Side-chain swaps in an antibody Fv against a LuxR family regulator

The target was a LuxR family transcriptional regulator from Pseudonocardiaceae, or possibly one domain of it: MTATEHYTVVSLGALAAELLEQARTQHARRTARTVVSSTSMRATVIALAEGAQLAEHDAPAAATVHVLTGRVRLHTEDREWMLEGGELVQVPPQRHGLDALTDATVLLTVALR

The starting Fv, with VH and VL each numbered sequentially, was: VH: QVQLQESGPGLVKPSETLSLTCTVSGFSDDNYVIHWVRQAPGKGLEWLGVIYNLGKTIYNTPFTSRLTISVDTSKNQFSLKLSSVTAADTAVYYCARLPPGKKAHWGQGTLVTVSS VL: EIVLTQSPDFQSVTPKEKVTITCRASQSVSSNLHWYQQKPDQSPKLLIKHASKLLSGIPSRFSGSGSGTDFTLTINSLEAEDAATYYCQQDKYKHTTFGQGTKLEIK

The two are predicted to dock like this:
Amino acid sequence: MTATEHYTVVSLGALAAELLEQARTQHARRTARTVVSSTSMRATVIALAEGAQLAEHDAPAAATVHVLTGRVRLHTEDREWMLEGGELVQVPPQRHGLDALTDATVLLTVALR
Amino acid sequence: QVQLQESGPGLVKPSETLSLTCTVSGFSDDNYVIHWVRQAPGKGLEWLGVIYNLGKTIYNTPFTSRLTISVDTSKNQFSLKLSSVTAADTAVYYCARLPPGKKAHWGQGTLVTVSS
Amino acid sequence: EIVLTQSPDFQSVTPKEKVTITCRASQSVSSNLHWYQQKPDQSPKLLIKHASKLLSGIPSRFSGSGSGTDFTLTINSLEAEDAATYYCQQDKYKHTTFGQGTKLEIK
């Protein structure tokens, strides 16, 4: 039974660590879990083992990348950022990709409308 | 449009510190990523390191003990310092914006000779 | 460290011929490989990024292909102005590296 009026507290640290352990054993070297899913927004924890990447894809209408642990490179056609744990940036309005420079975990938050 | 220009002394004595400045203009945002690359006469390109926004740096492994890259955002200037130089550090030094940027932008390079 | 090995080191070529230069990475760099041309006393000039994307303003006789560890730069009909040294560069990992270079001369 789904409690639609129930708001669940998520431990991002614990979930990120679990997902990172899984990412290290998977062929793609990455894993993800959506922790918030509503009509207006989605929040997904993504774990990337060192050297793994999310390939460039079209930008959502509005989104942020918040690095939970590790170091990543966010890049577009024209720019790049090096982001570390505790840092957040708005996803550019261009195609973008994400490279794990170390084992890393991020929180991706997307506005759906 | 982005322009980069290296400057500094062309001659440095052995054991001293090589110090160079890269002046940058034409950035349309505050997201600057500047690489330093050198090329010994007749040799290939050797990557030294990079500086990102907020002053984060990554240095090529052979240079971690001798290399400092820094930025003075009030002057749009990036600095490279290489300590304890020898003749092996004689090279043309470039500052550059490299991929994934839309275009790579290289300075014209400046020759630094290490000699007594 | 990722080592990029280019082949050949040197090639003397005739105008209008097809020229192929290879770059082999010591481990996978996906498509994070770029090609530069450098003429004497000039700064390097980016030709191709991400293995195969030709930059605007670069003649269409240049092309790139490959992914993973094996990459190729092709000049389909060589012109005299293409005499230069060519470098590959990877930026998949935190340390950028360059290949040792391939020098092309005109016969």

All structures and effects on binding were computed, not measured, and may be mistaken.

The first mutant swapped Y to I at VH position 52, in CDR-H2, where the tyrosine lay against target M82. It was predicted to bind far worse than the starting design, which remained the current lead. The complex could not be modelled reliably, so there were no new contacts to interpret. A branched aliphatic side chain may have fitted poorly in the space left by the flat ring.

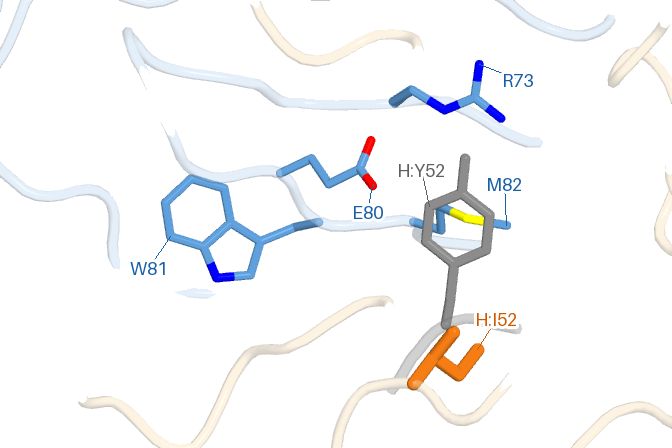
Y to I at VH 52 near target R73, E80, W81 and M82, with the old side chain in gray, the new one in orange and target residues in blue. Dashes in these pictures mark polar contacts in a single prediction; the description keeps to bonds found in a majority of the models.

Two swaps in CDR-L3 came next, K to F at VL position 92 and Y to D at VL position 93. Both old residues rested on target G51, and the lysine also hydrogen-bonded to its backbone. Predicted affinity decreased sharply, and the pair was dropped. No trustworthy pose emerged. Disturbing the fit around G51 was a plausible cause, but neither swap could be blamed individually.

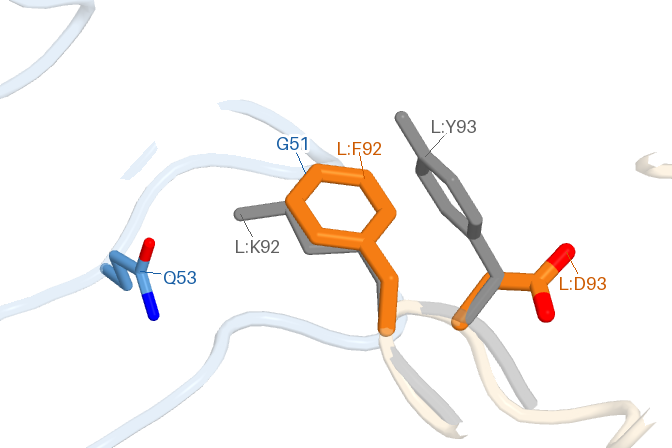
K to F at VL 92 and Y to D at VL 93, overlaid on the earlier pose beside target G51 and Q53.

In CDR-H1, N was swapped to G at VH position 31, removing a side chain that leaned on target W81. This mutant was predicted to bind better and became the current lead. The glycine made a backbone-to-backbone hydrogen bond with target E80. Elsewhere, VH Y52 gained a hydrogen bond to E80, VH N53 met target W81, and VH K102 settled against target E77. Glycine's small size and flexibility may have eased the loop's approach to the target strand in this design.

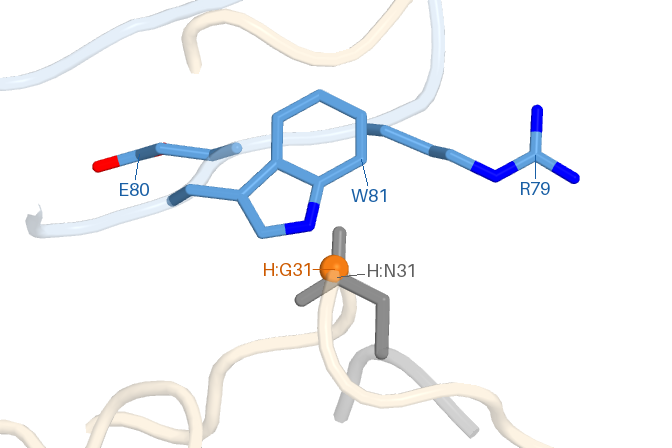
N to G at VH 31, with target R79, E80 and W81.

The next mutant combined K to E at VL position 94 with T to Y at VL position 96. The lysine had only grazed target L101, and the threonine had no consistent partner. Predicted affinity increased, so both swaps were carried forward. VL E94 formed a salt bridge with target R71 and lay against L101, while VL Y96 hydrogen-bonded to target R73. Removing a positive charge near two arginines could have helped, as could tyrosine's longer reach, but the two effects were not separated.

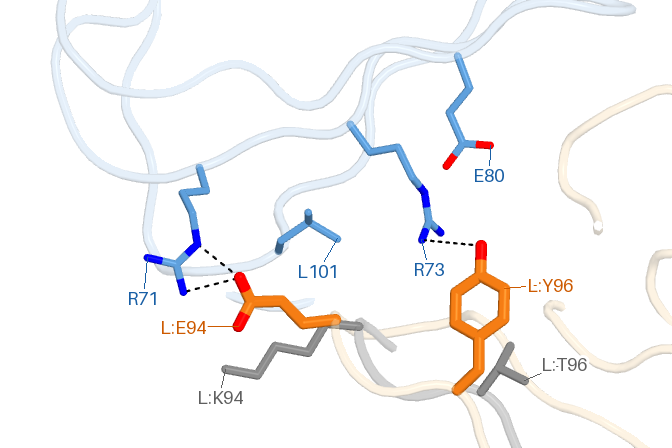
K to E at VL 94 and T to Y at VL 96, with target R71, R73, E80 and L101.

D to I at VH position 29 was then paired with D to N at VL position 91. The VH aspartate had a salt bridge with target R79, and the VL aspartate bonded to target R73 through its backbone. Predicted affinity was about the same, and the current lead stayed. VH I29 had no lasting contact, VL N91 kept the backbone bond, and VL Y93 added its own backbone bond to R73. Either the salt bridge was worth little or the new bond offset its loss.

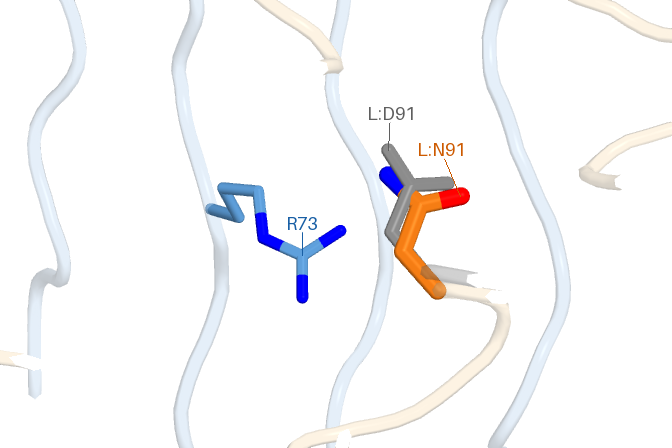
D to N at VL 91, beside target R73.

At VH position 56, in CDR-H2, K was swapped to Y. The lysine had touched target M82 and E84, hydrogen-bonded to the M82 backbone and formed a salt bridge with target E87. The mutant was predicted to bind much worse and was set aside. Its pose was too uncertain to read, but a neutral, rigid ring probably could not replace a flexible, positive side chain beside these glutamates.

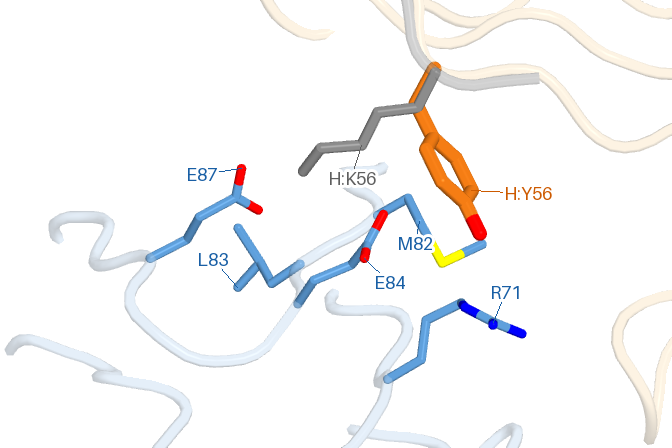
K to Y at VH 56, with target R71, M82, L83, E84 and E87.

Another pair changed K to H at VH position 102, in CDR-H3, and Y to F at VL position 96. The lysine had engaged target E77 through packing, a salt bridge and a backbone hydrogen bond, and the tyrosine had bonded to target R73. Predicted affinity hardly moved, and neither swap was kept. VH H102 only brushed target residues 77 to 80, and VL F96 barely reached R73. New backbone bonds, from VH G101 to target E80 and from VL Y93 to R73, may have compensated.

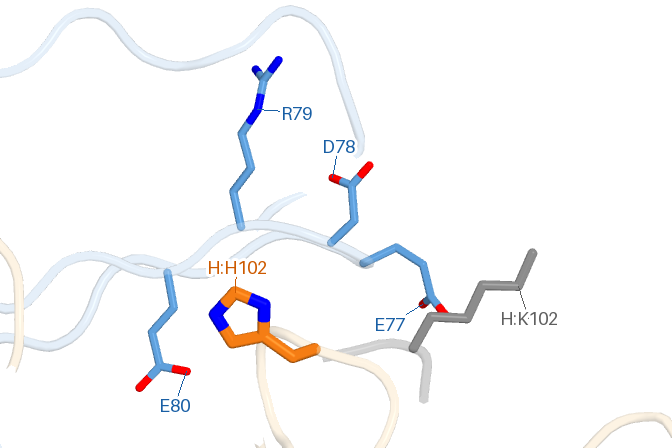
K to H at VH 102 near target E77, D78, R79 and E80, with the old binder superposed on the new pose.

A single swap, D to F at VH position 29, again replaced the aspartate that paired with target R79. This mutant was predicted to bind about as well as the current lead, which stood. The phenylalanine found no stable partner, the backbone of VH D30 bonded to R79, and VH K56 lost its packing against target E84. The salt bridge at position 29 thus appeared dispensable, perhaps because it was exposed to water.

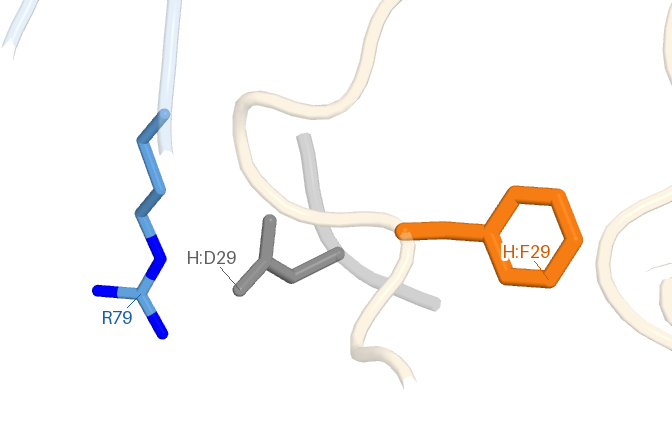
D to F at VH 29, beside target R79.

Back in CDR-L3, E was swapped to Y at VL position 94, where the glutamate paired with target R71 and touched target L101. A large decrease in predicted affinity followed, and the glutamate was retained. The tyrosine still lay against L101 but had no salt bridge to R71. The cost could have come from putting a bulky ring where the glutamate had fitted.

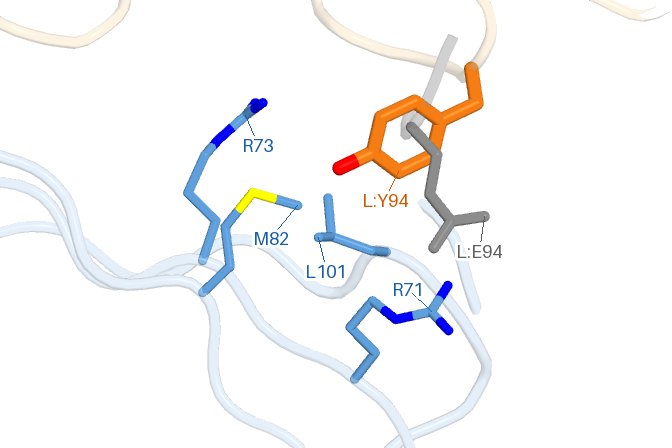
E to Y at VL 94, with target R71, R73, M82 and L101.

G to N at VH position 31 restored the starting residue. In the current lead, the glycine by now made only glancing contact with target E80 and W81. Predicted affinity was essentially unchanged, so glycine stayed. The asparagine rested on target R79 and hydrogen-bonded to the E80 backbone. Glycine's earlier advantage therefore seemed to depend on context, since it did not show once VL positions 94 and 96 had changed.

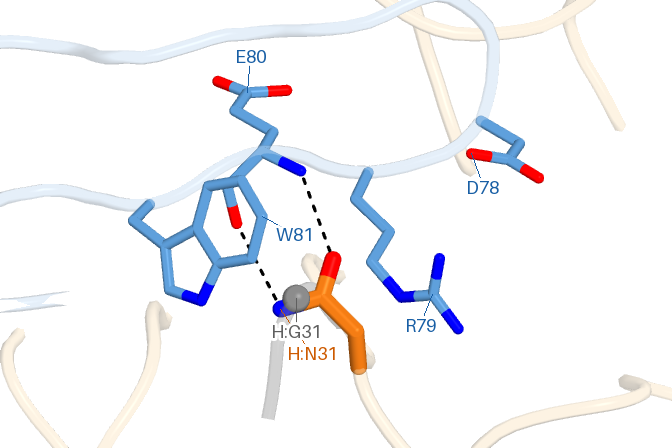
G to N at VH 31, with target D78, R79, E80 and W81.

The following mutant joined G to I at VH position 101 with D to N at VL position 91. The glycine had scarcely reached target T76 and E77, and the aspartate had its backbone bond to target R73. The pair was predicted to bind better, and both swaps entered the current lead. VH I101 packed against target D78 and R79, VL N91 preserved the backbone bond, and VL Y93 gained one to R73. Isoleucine plausibly added surface against the carbon-rich parts of those charged side chains. The VL swap had brought no net gain in its earlier pairing, which pointed toward isoleucine without isolating it.

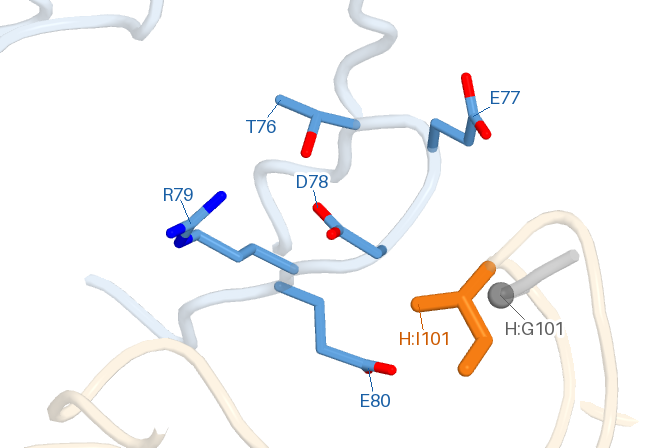
G to I at VH 101, alongside target residues T76 through E80.

Y to I at VH position 52 was then repeated in this new background, where the tyrosine lay across target E80 and M82. Once again predicted affinity decreased steeply, and the swap was discarded. Isoleucine kept only the M82 contact. Although VL Y96 gained a hydrogen bond to target R73, VL Y93 lost its own, VH K56 no longer packed against M82, and VL E94 came off target L101. The change in shape seemed to unsettle both chains.

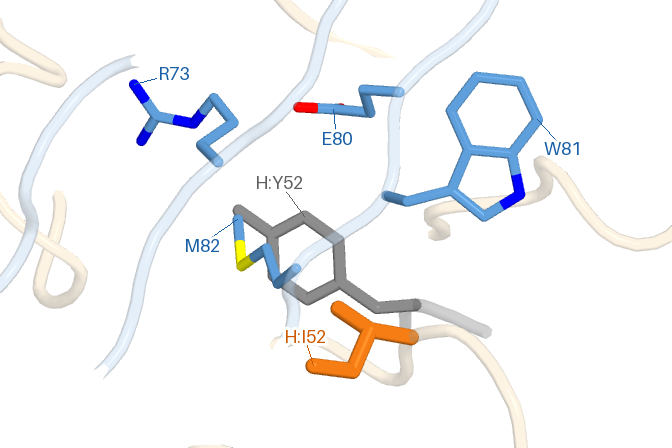
Y to I at VH 52, with target R73, E80, W81 and M82.

Y to D at VH position 52 came together with K to R at VH position 103. The tyrosine had covered target E80 and M82, while the lysine had just skimmed target E77. There was little change in predicted affinity, and the current lead was kept. VH D52 touched M82, as VH V33 and V50 now did, and VH R103 had no steady partner. The salt bridge to target R79 passed from VH D29 to D30, and VH K56 lost its bridge to target E84. A ring at position 52 was apparently not essential, perhaps because neighbours could close around M82. The contacts did not fully explain why this pair was tolerated when isoleucine was not.

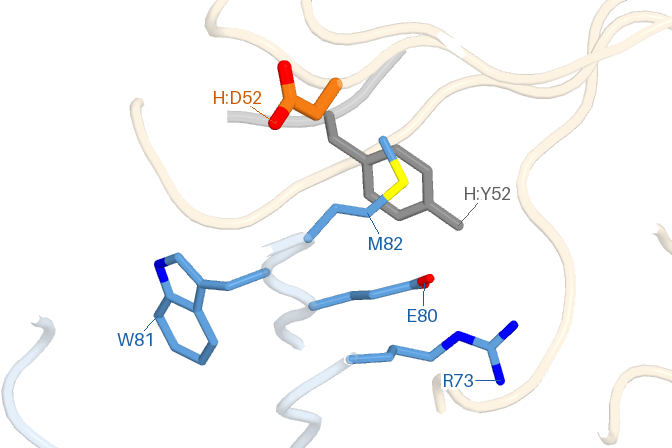
Y to D at VH 52, with target R73, E80, W81 and M82.

Next came I to A at VH position 101 with N to D at VL position 91. The isoleucine had rested on target D78 and R79, and the asparagine's backbone had bonded to target R73. The mutant was predicted to bind worse and went no further. Alanine only grazed target E77 and E80. VL D91 kept its backbone bond, but VL Y93 lost the one it made to R73. Reduced packing and the missing bond could each have contributed.

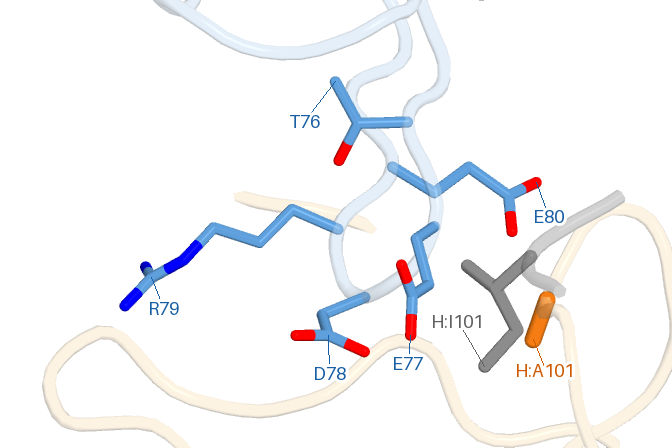
I to A at VH 101, alongside target residues T76 through E80.

E to H at VL position 94 again replaced the glutamate that bridged to target R71 and lay against target L101. Predicted affinity stayed about level, and the swap was not adopted. Histidine made only light contact with target R71, R73, M82 and L101, while VH K103 gained packing and a backbone hydrogen bond with target E77. The salt bridge was apparently replaceable, perhaps with help from those new contacts, so tyrosine's earlier penalty probably owed something to its size.

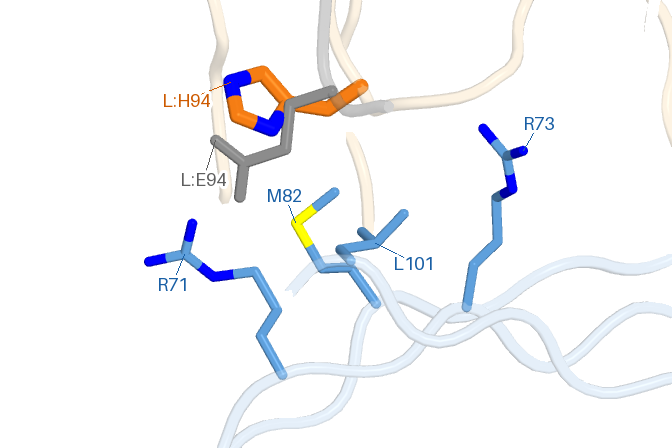
E to H at VL 94, with target R71, R73, M82 and L101.

Within CDR-H3, L to H at VH position 98 was combined with P to Y at VH position 100. The leucine had lightly touched target E80, whereas the proline sat against target R73, H75 and E80. Predicted affinity decreased greatly, leaving the current lead in place. VH H98 contacted target R79 and E80, and VH Y100 kept R73 and E80 but not H75. Despite some new contacts elsewhere, VH Y52 lost E80, VH K56 lost its hold on target M82, and VH R97 came close to the similarly charged R79. A shifted interface and charge repulsion were likely causes, though neither swap was tested alone.

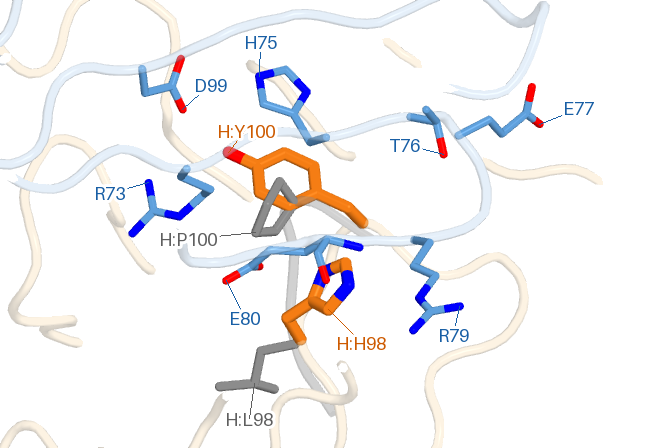
L to H at VH 98 and P to Y at VH 100 near target R73, H75, R79 and E80, with the old binder superposed on the new pose.

P to I at VH position 100 changed only the proline lying against target R73, H75 and E80. This mutant was predicted to bind worse, so proline stayed. Isoleucine kept R73 and H75 but lost E80. Proline's compact ring may have suited the space among all three while also stiffening the loop.

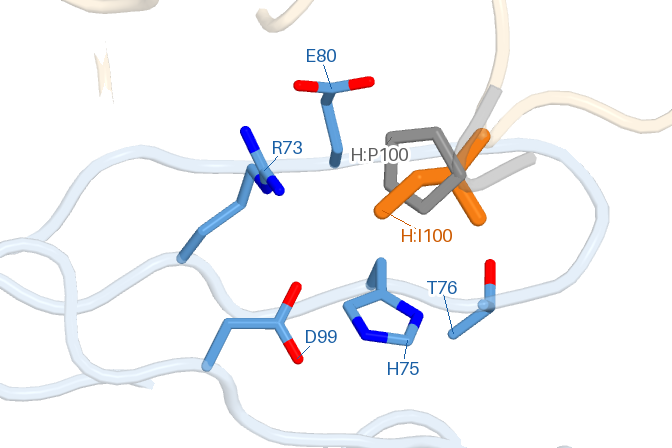
P to I at VH 100, with target R73, H75, T76, E80 and D99.

The best design carried N to G at VH position 31, G to I at VH position 101, D to N at VL position 91, K to E at VL position 94 and T to Y at VL position 96. It was predicted to bind far better than the starting Fv, with a confidently modelled interface. Its sequence was: VH: QVQLQESGPGLVKPSETLSLTCTVSGFSDDGYVIHWVRQAPGKGLEWLGVIYNLGKTIYNTPFTSRLTISVDTSKNQFSLKLSSVTAADTAVYYCARLPPIKKAHWGQGTLVTVSS VL: EIVLTQSPDFQSVTPKEKVTITCRASQSVSSNLHWYQQKPDQSPKLLIKHASKLLSGIPSRFSGSGSGTDFTLTINSLEAEDAATYYCQQNKYEHYTFGQGTKLEIK

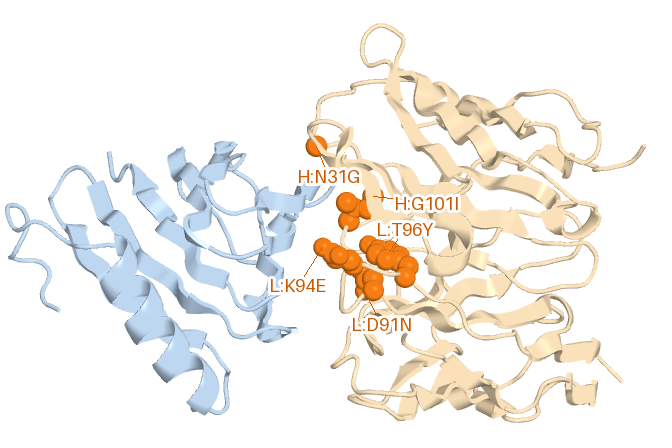
The whole final complex, with the target in pale blue, the binder in pale orange and side chains that differ from the start as orange spheres.

Overall, the predictions favored a binder that held the target's stretch from R71 to E87 with both chains. In VH, they favored a flexible, positive lysine at 56 beside target E84 and E87, tyrosine at 52 over target E80 and M82, and compact proline at 100 among target R73, H75 and E80. Isoleucine at VH 101, against target D78 and R79, was favored together with VL N91. In VL, they favored keeping K92 and Y93 on target G51, and pairing E94 with Y96 near target R71 and R73. VH 29 was permissive, glycine's advantage at VH 31 depended on context, histidine was tolerated at VL 94, and aspartate at VH 52 was tolerated alongside VH R103. The predictions argued against isoleucine at VH 52 or 100, tyrosine at VH 56 or VL 94, and the pairings of VL F92 with D93, VH H98 with Y100, and VH A101 with VL D91.